HPr is a small bacterial phosphocarrier protein, best known for relaying a phosphoryl group during sugar uptake, and the version targeted here comes from Actinomycetota. The site lies on the exposed face and edge of its beta sheet, and takes in a neighbouring loop and part of a helix.

The target sequence: MLEREVTLTNEVGLHARPAAVFSKAAGRFSADITIVKNDAEANAKSMLSVLKLDVRKGDRITVVASGEDEGRAIDELVTLIESL

The starting binder, a nanobody: QVQLVESGGGLVQTGGSLRLSCAASGRTDSIKAVGWFRQAPGKEREFVSSILWSSSYAFYANSVKGRFTISRDNAKNTVYLQMNSLKAEDTAVYYCAAIVSTYWSSSKQEYYHYWGQGTQVTVSS

Modelled complex:
Amino acid sequence: MLEREVTLTNEVGLHARPAAVFSKAAGRFSADITIVKNDAEANAKSMLSVLKLDVRKGDRITVVASGEDEGRAIDELVTLIESL
Amino acid sequence: QVQLVESGGGLVQTGGSLRLSCAASGRTDSIKAVGWFRQAPGKEREFVSSILWSSSYAFYANSVKGRFTISRDNAKNTVYLQMNSLKAEDTAVYYCAAIVSTYWSSSKQEYYHYWGQGTQVTVSS
């Protein structure tokens, strides 16, 4: 299991197209991937769950990955968030 | 620059409960996660539980799920481990530890930068 903290800097955070792009990218990994914001969590592979988390510009979240490809998943998904 | 002090260890019978405390001081604003590890004599130190510092989100080793609960009191910079339904195999020295890096694994001891001195928990049958 690996954890990485990241801050959203894009205007819409993880809403609209960024939410779709992120959840689709997360779905390519076999690892279980969770997004944590404060006391709430979302399955990163579910666009609906990610939208319900309500991640906005300036929010600090933790990406949690657990599985065979957890390292690659963390690196690629955090890079994706930072490139939005 | 982070100091951690454990307390609450002791002797308890099987089926009993204990609550461990981990008081953090110093640069506590740099902490990302706090974890509990334990080491029985002659065994390797193993992961017990961890909690994200900025939230209540917690992780547990399979051997303690459903019996142990980790929590945090922000006002006191203190992390608690509530240990219920204790078993003989829970006998160990319990250590709290803190992570300050932005890339980590809260289940792996090599990612922890600061360690307490430990508190003994003994479970007798």

Residues are numbered sequentially along each chain, not by an antibody scheme. All the structures and binding effects described here come from prediction, and none from a laboratory measurement.

At the start, the binder's CDR2 loop lies across the sheet and reaches target Asn38 and Asp39. CDR3 runs along the target's first strand, and Lys32 in CDR1 meets target Glu5. Each mutant is built on the current lead, initially this starting design, and compared with it.

## Y103R

Y103R is a predicted step back from the current lead. Binder Tyr103, in CDR3, rests against target Arg4 and Ile74, and with arginine in its place the model finds no reliable binding pose. Bringing a positive charge up to Arg4 while removing a ring from beside Ile74 is a plausible cause.

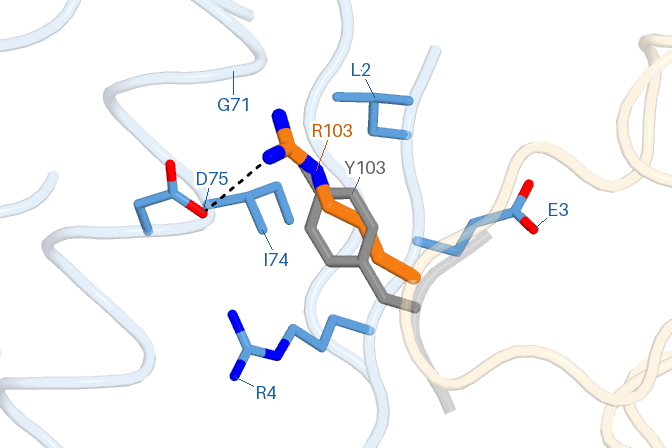
Y103R near target Leu2, Arg4 and Ile74, with the old side chain in gray, the new one in orange and target residues in blue. The close-ups each come from a single predicted structure, whose polar contacts are dashed; a bond that most other predictions lack is treated as absent in the text.

## Y57H

Given Y57H, predicted binding drops. Binder Tyr57, in CDR2, covers target Thr34, Val36 and Glu41 and hydrogen bonds to that glutamate. The histidine mutant cannot be placed with confidence. Its ring is smaller and more polar, and may cover this patch of sheet too poorly.

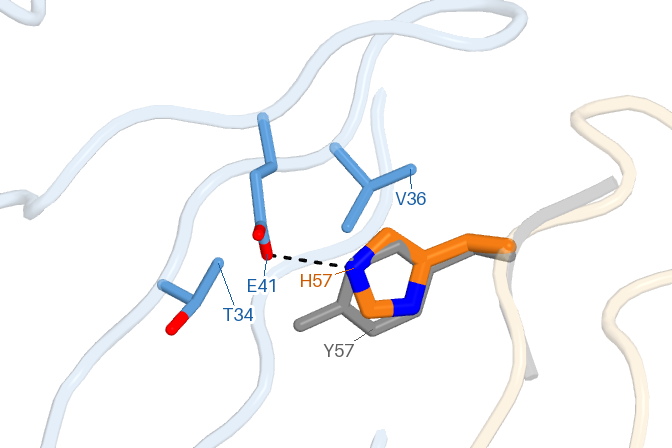
Y57H beside target Thr34, Val36 and Glu41.

## Y57D

The computed verdict on Y57D is that it destabilizes binding. Again the tyrosine's contacts give way to an uncertain pose. Aspartate has no ring to lay over target Val36 and would bring a negative charge toward Glu41. Together, the two substitutions suggest that this position benefits from a broad, largely nonpolar surface, and Tyr57 stays.

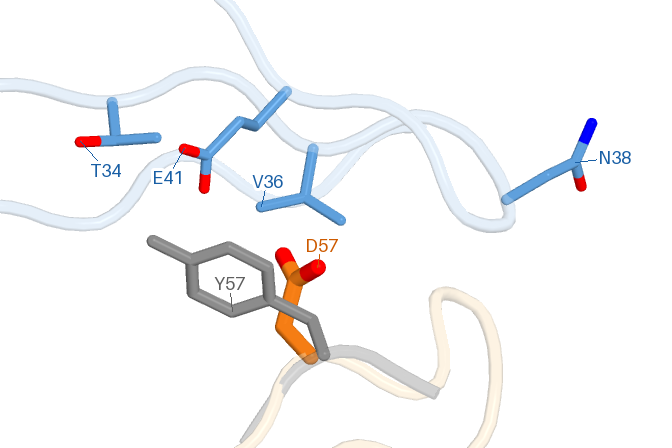
Y57D overlaid on the earlier pose, with target Thr34, Val36, Asn38 and Glu41.

## S105R

With S105R, the binder's predicted engagement with the target strengthens greatly. Binder Ser105, in CDR3, offers only a hydrogen bond to the backbone of target Met1. Arginine keeps that bond, lies against Leu2 and forms a salt bridge with Glu70 on the helix.

Its long hydrocarbon stem and charged tip seem well matched to a spot where a leucine sits near an acid. Binder Trp104 gives up a hydrogen bond to target Glu3, apparently an affordable loss. This mutant becomes the current lead.

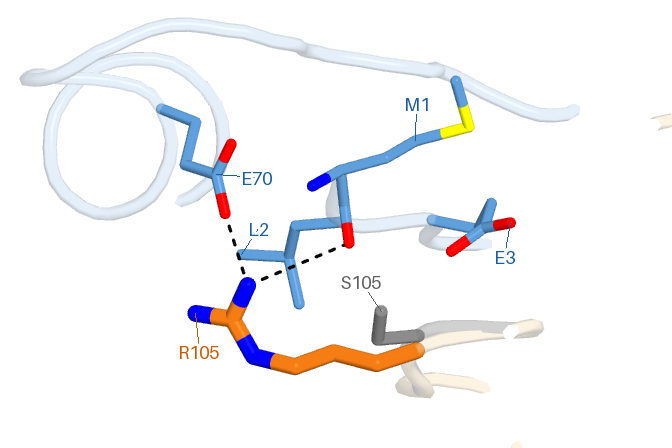
S105R with target Met1, Leu2, Glu3 and Glu70.

## Y103L

If Y103L is made, the binder is expected to bind better. In the current lead, binder Tyr103 sits against target Leu2 and Arg4, and leucine touches the same residues, so the contacts alone do not explain the gain. A smaller nonpolar side chain may settle more easily against Leu2 and the stem of Arg4. The edit is carried forward alongside S105R.

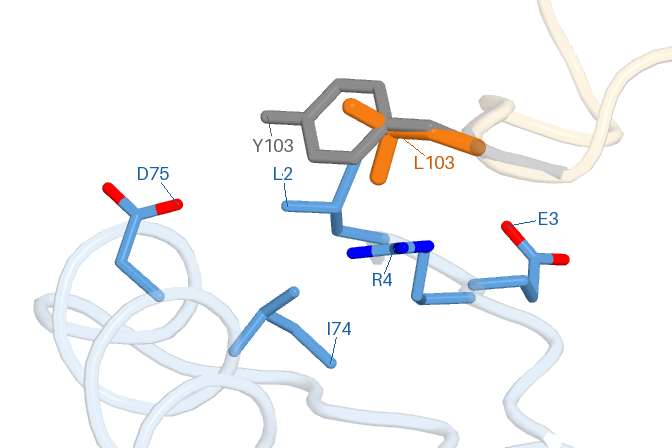
Y103L among target Leu2, Arg4 and Ile74.

## S106N

With S106N, predicted affinity falls sharply. Binder Ser106 hydrogen bonds to target Glu3 through both its backbone and its side chain, whereas asparagine yields no dependable pose. Asparagine can donate hydrogen bonds too, but it holds its donor farther from the backbone. The short reach of serine is probably what lets backbone and hydroxyl grip the glutamate together.

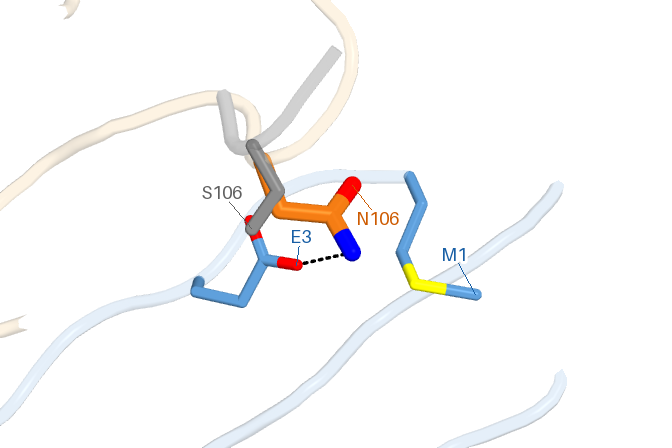
S106N next to target Met1 and Glu3.

## W104N

W104N is a large predicted regression from the current lead. Binder Trp104 pairs backbone to backbone with target Glu3, and makes close contact with Glu3, Arg4, Glu5 and Thr62. The asparagine mutant has no convincing placement. Its backbone could in principle make the same bond, which suggests that the pairing needs support from a side chain that covers the strand.

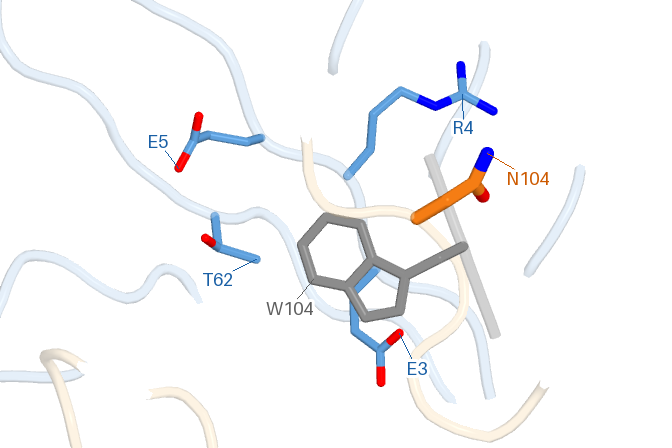
W104N with target Glu3, Arg4, Glu5 and Thr62.

## W104R

Modelled binding drops steeply given W104R. Arginine might seem a natural partner for target Glu3 and Glu5, but it too leaves the pose unresolved. Length and a complementary charge apparently cannot stand in for the flat, rigid surface of an aromatic ring here.

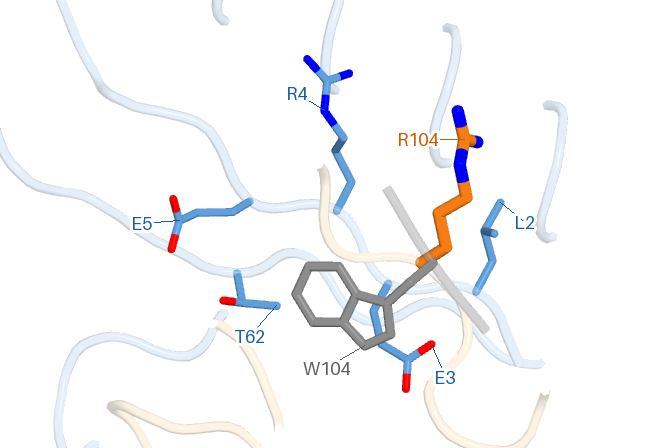
W104R overlaid on the earlier pose, with target Glu3, Arg4, Glu5 and Thr62.

## T102Y

T102Y comes out as strongly destabilizing in the prediction. In the current lead, binder Thr102 makes a backbone-to-backbone hydrogen bond with target Glu5, part of CDR3's pairing with the first strand. The mutant docks in a different pose, with Tyr102 against target Lys52, away from the original site. The bulky ring may not fit the original arrangement, and the new contact is no evident compensation.

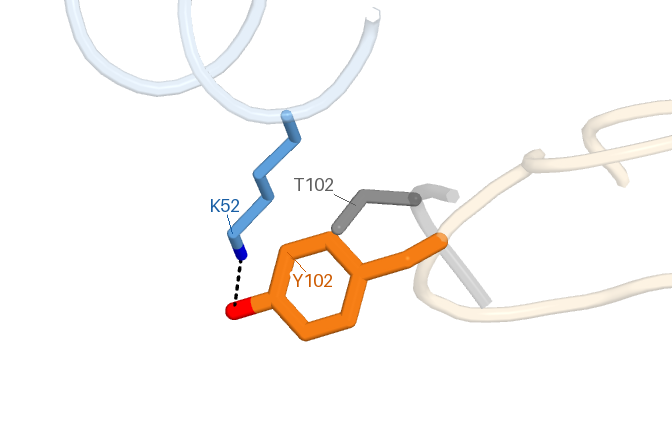
T102Y near target Lys52, with the earlier binder overlaid on the new pose.

## F59L

With F59L, engagement with the target likely holds about steady. Binder Phe59, in CDR2, leans on target Met1 and Val64. Leucine keeps only Met1, and nearby binder Tyr57 loses touch with target Thr34. A smaller hydrophobic residue seems adequate here, but with no clear gain the current lead keeps phenylalanine.

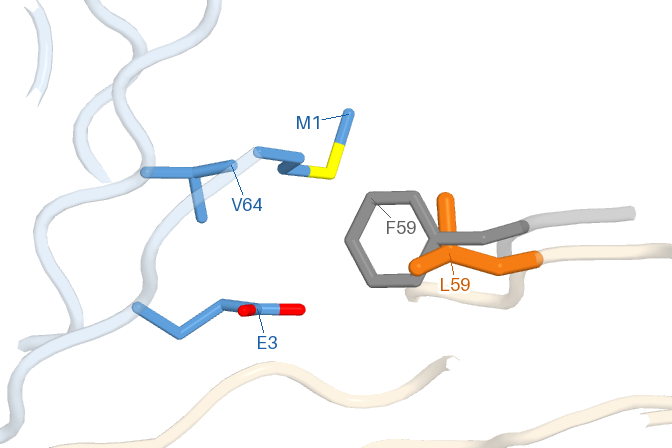
F59L beside target Met1, Glu3 and Val64.

## K32L

Make K32L, and the binder is predicted to bind much worse. Binder Lys32 lies along target Glu5 and forms a salt bridge with it, although it also sits near the positive Arg60. Leucine removes both the attraction and the repulsion, and no trustworthy pose remains. The salt bridge appears to be worth more than the nearby like charge costs.

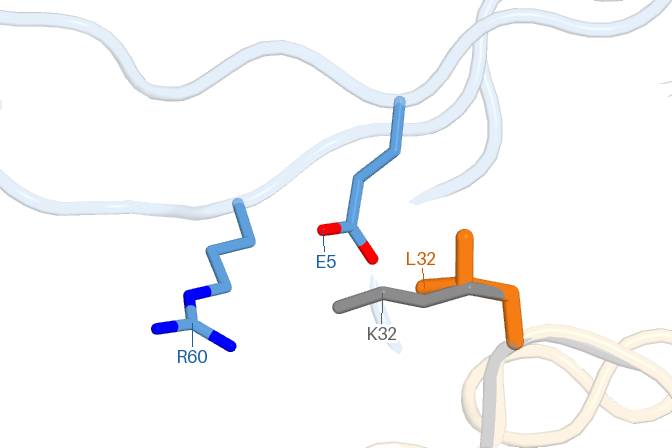
K32L overlaid on the earlier pose, with target Glu5 and Arg60.

## R105W

With R105W, computed affinity falls a long way. Binder Arg105 links target Met1, Leu2 and Glu70, while tryptophan leaves the model unsure where the binder sits. An indole ring could offer surface to Leu2, but it cannot form a salt bridge with Glu70. Size alone does not seem to be what this position rewards.

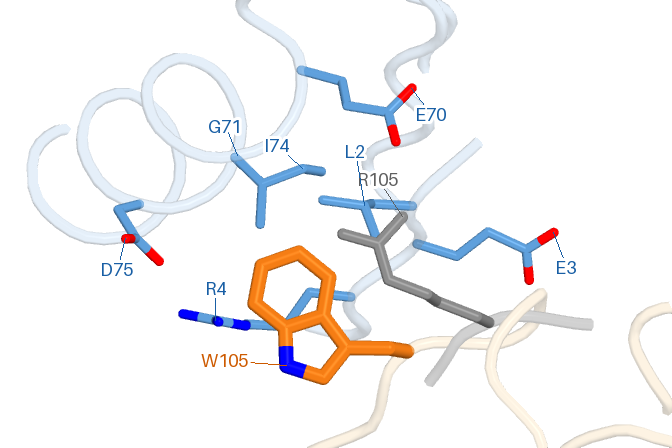
R105W with target Leu2, Glu3, Glu70 and Ile74.

## S55N

S55N marks a major predicted setback against the current lead. Binder Ser55, in CDR2, nestles against Asn38 in the target's loop, and the asparagine mutant fails to settle into a credible pose. That modest contact does not explain so large an effect. There may be too little room for a longer side chain, or the edit may disturb the shape of CDR2.

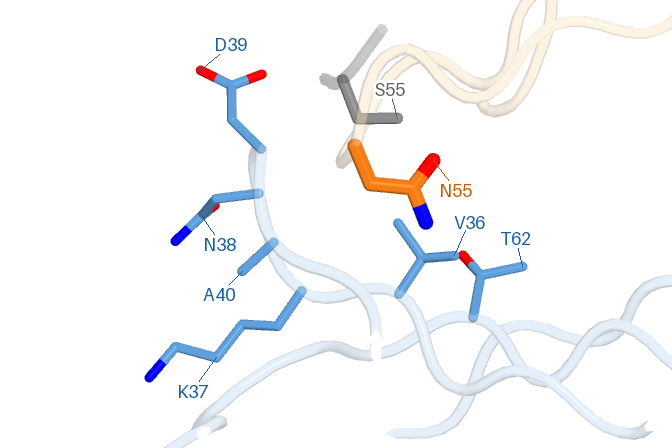
S55N overlaid on the earlier pose, with target Val36, Asn38 and Asp39.

## W104F

Given W104F, predicted binding rises. Phenylalanine keeps the backbone pairing and the close contact with target Glu3, but lets go of Arg4, Glu5 and Thr62, which tryptophan touches. The contacts therefore do not account for the improvement.

Set beside asparagine and arginine, the result suggests that binder position 104 needs an aromatic ring, and that the smaller one fits more comfortably. W104F joins Y103L and S105R in the current lead.

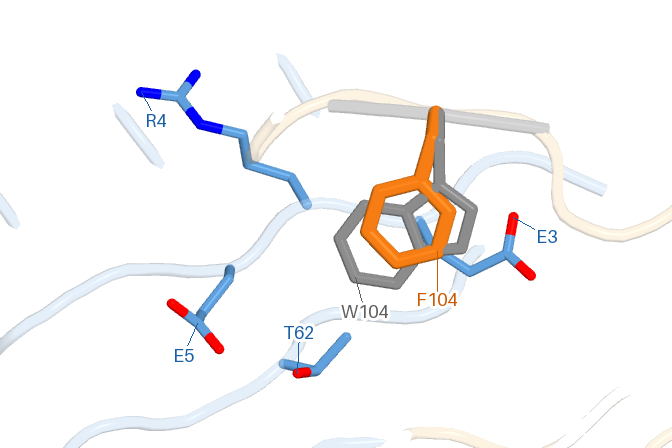
W104F with target Glu3, Arg4, Glu5 and Thr62.

## L103I

The model finds L103I heavily destabilizing for binding. Binder Leu103 touches target Leu2 and Arg4, but isoleucine retains only Arg4. CDR2 changes too: binder Leu52 leaves target Val36 and binder Ser56 loses its hydrogen bonds to target Asp39, although binder Tyr57 regains its bond to target Glu41.

Isoleucine has the same atoms as leucine but branches closer to the backbone. That shape may keep it from reaching Leu2, as both leucine and tyrosine can, and so shift how the whole binder sits.

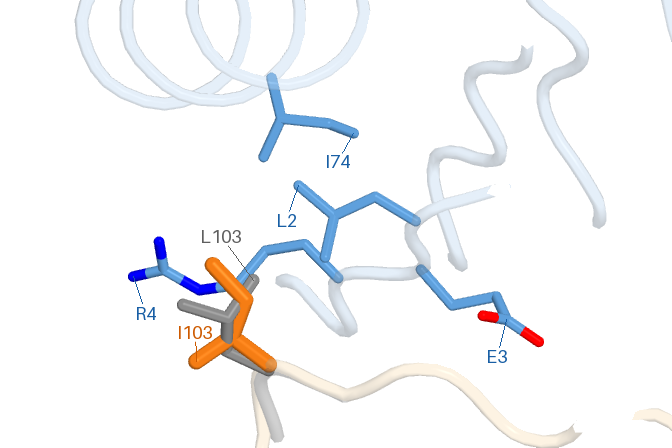
L103I among target Leu2, Glu3, Arg4 and Ile74.

## R105S

With R105S, the binder's hold on the target likely fades considerably. The restored serine still hydrogen bonds to the backbone of target Met1, but the Leu2 contact and Glu70 salt bridge are gone. Binder Ser56 again loses its bonds to target Asp39, while binder Tyr57 picks up a hydrogen bond to target Glu41. This reversal indicates that arginine still matters with Leu103 and Phe104 beside it.

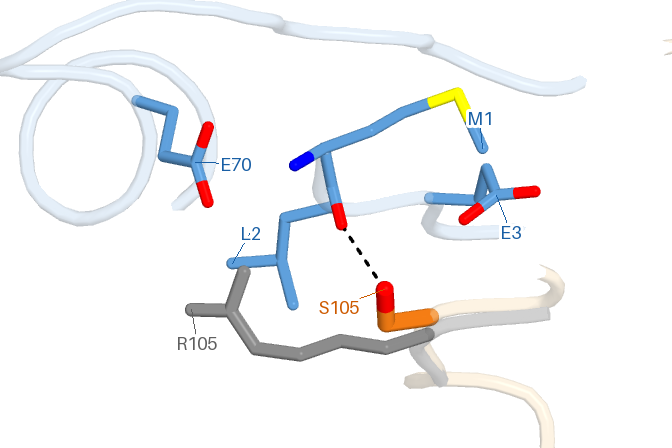
R105S with target Met1, Leu2, Glu3 and Glu70.

## R105G

If R105G is made, the binder should bind far worse, according to the model. Glycine only grazes target Met1, Leu2 and Glu3, giving up arginine's hydrogen bond and salt bridge. Elsewhere, binder Leu52 parts from target Val36, and binder Ser56 from target Asp39.

New contacts do appear: binder Ser54 and Tyr57 hydrogen bond to target Glu5 and Glu41 respectively, and binder Lys108 forms a salt bridge with target Glu70. They do not make up the loss, which suggests that arginine's value lies in tying Met1, Leu2 and Glu70 together from one position.

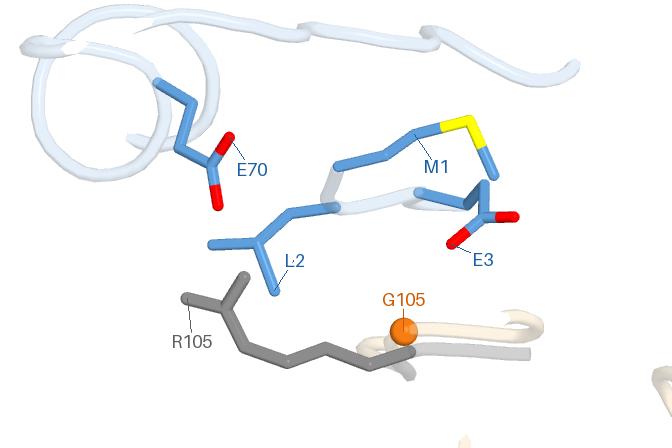
R105G with target Met1, Leu2, Glu3 and Glu70.

## What this target wants

The best design overall is Y103L+W104F+S105R. It has a confidently modelled interface and is predicted to bind far better than the starting nanobody.

Its sequence: QVQLVESGGGLVQTGGSLRLSCAASGRTDSIKAVGWFRQAPGKEREFVSSILWSSSYAFYANSVKGRFTISRDNAKNTVYLQMNSLKAEDTAVYYCAAIVSTLFRSSKQEYYHYWGQGTQVTVSS

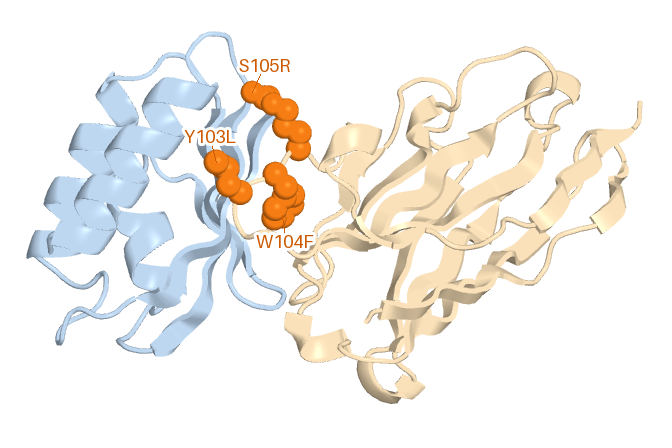
The final complex, with the target in pale blue, the binder in pale orange and the side chains that differ from the start as orange spheres.

The predictions favor a CDR3 that pairs its backbone with the target's first strand, binder Thr102 with Glu5 and binder Phe104 with Glu3. Along that stretch, they prefer leucine at 103 to reach target Leu2 and Arg4, and a compact aromatic ring at 104. Position 105 does best with arginine, spanning target Met1, Leu2 and Glu70, and 106 with a small serine that holds target Glu3.

Outside CDR3, they favor binder Lys32 paired with target Glu5, a small Ser55 against target Asn38 and the broad ring of Tyr57 over the sheet. Position 59 accepts either phenylalanine or leucine. Binder Leu52 on target Val36 and binder Ser56 on target Asp39 are never edited, but their contacts persist in the best design and slip in some poorer ones.

The predictions argue against tyrosine at 102, arginine or isoleucine at 103, polar or charged replacements for the rings at 57 and 104, and lengthening the serines at 55 and 106 to asparagine. They also warn against giving up the positive charge at 32 or 105, where each has an acidic partner on the target.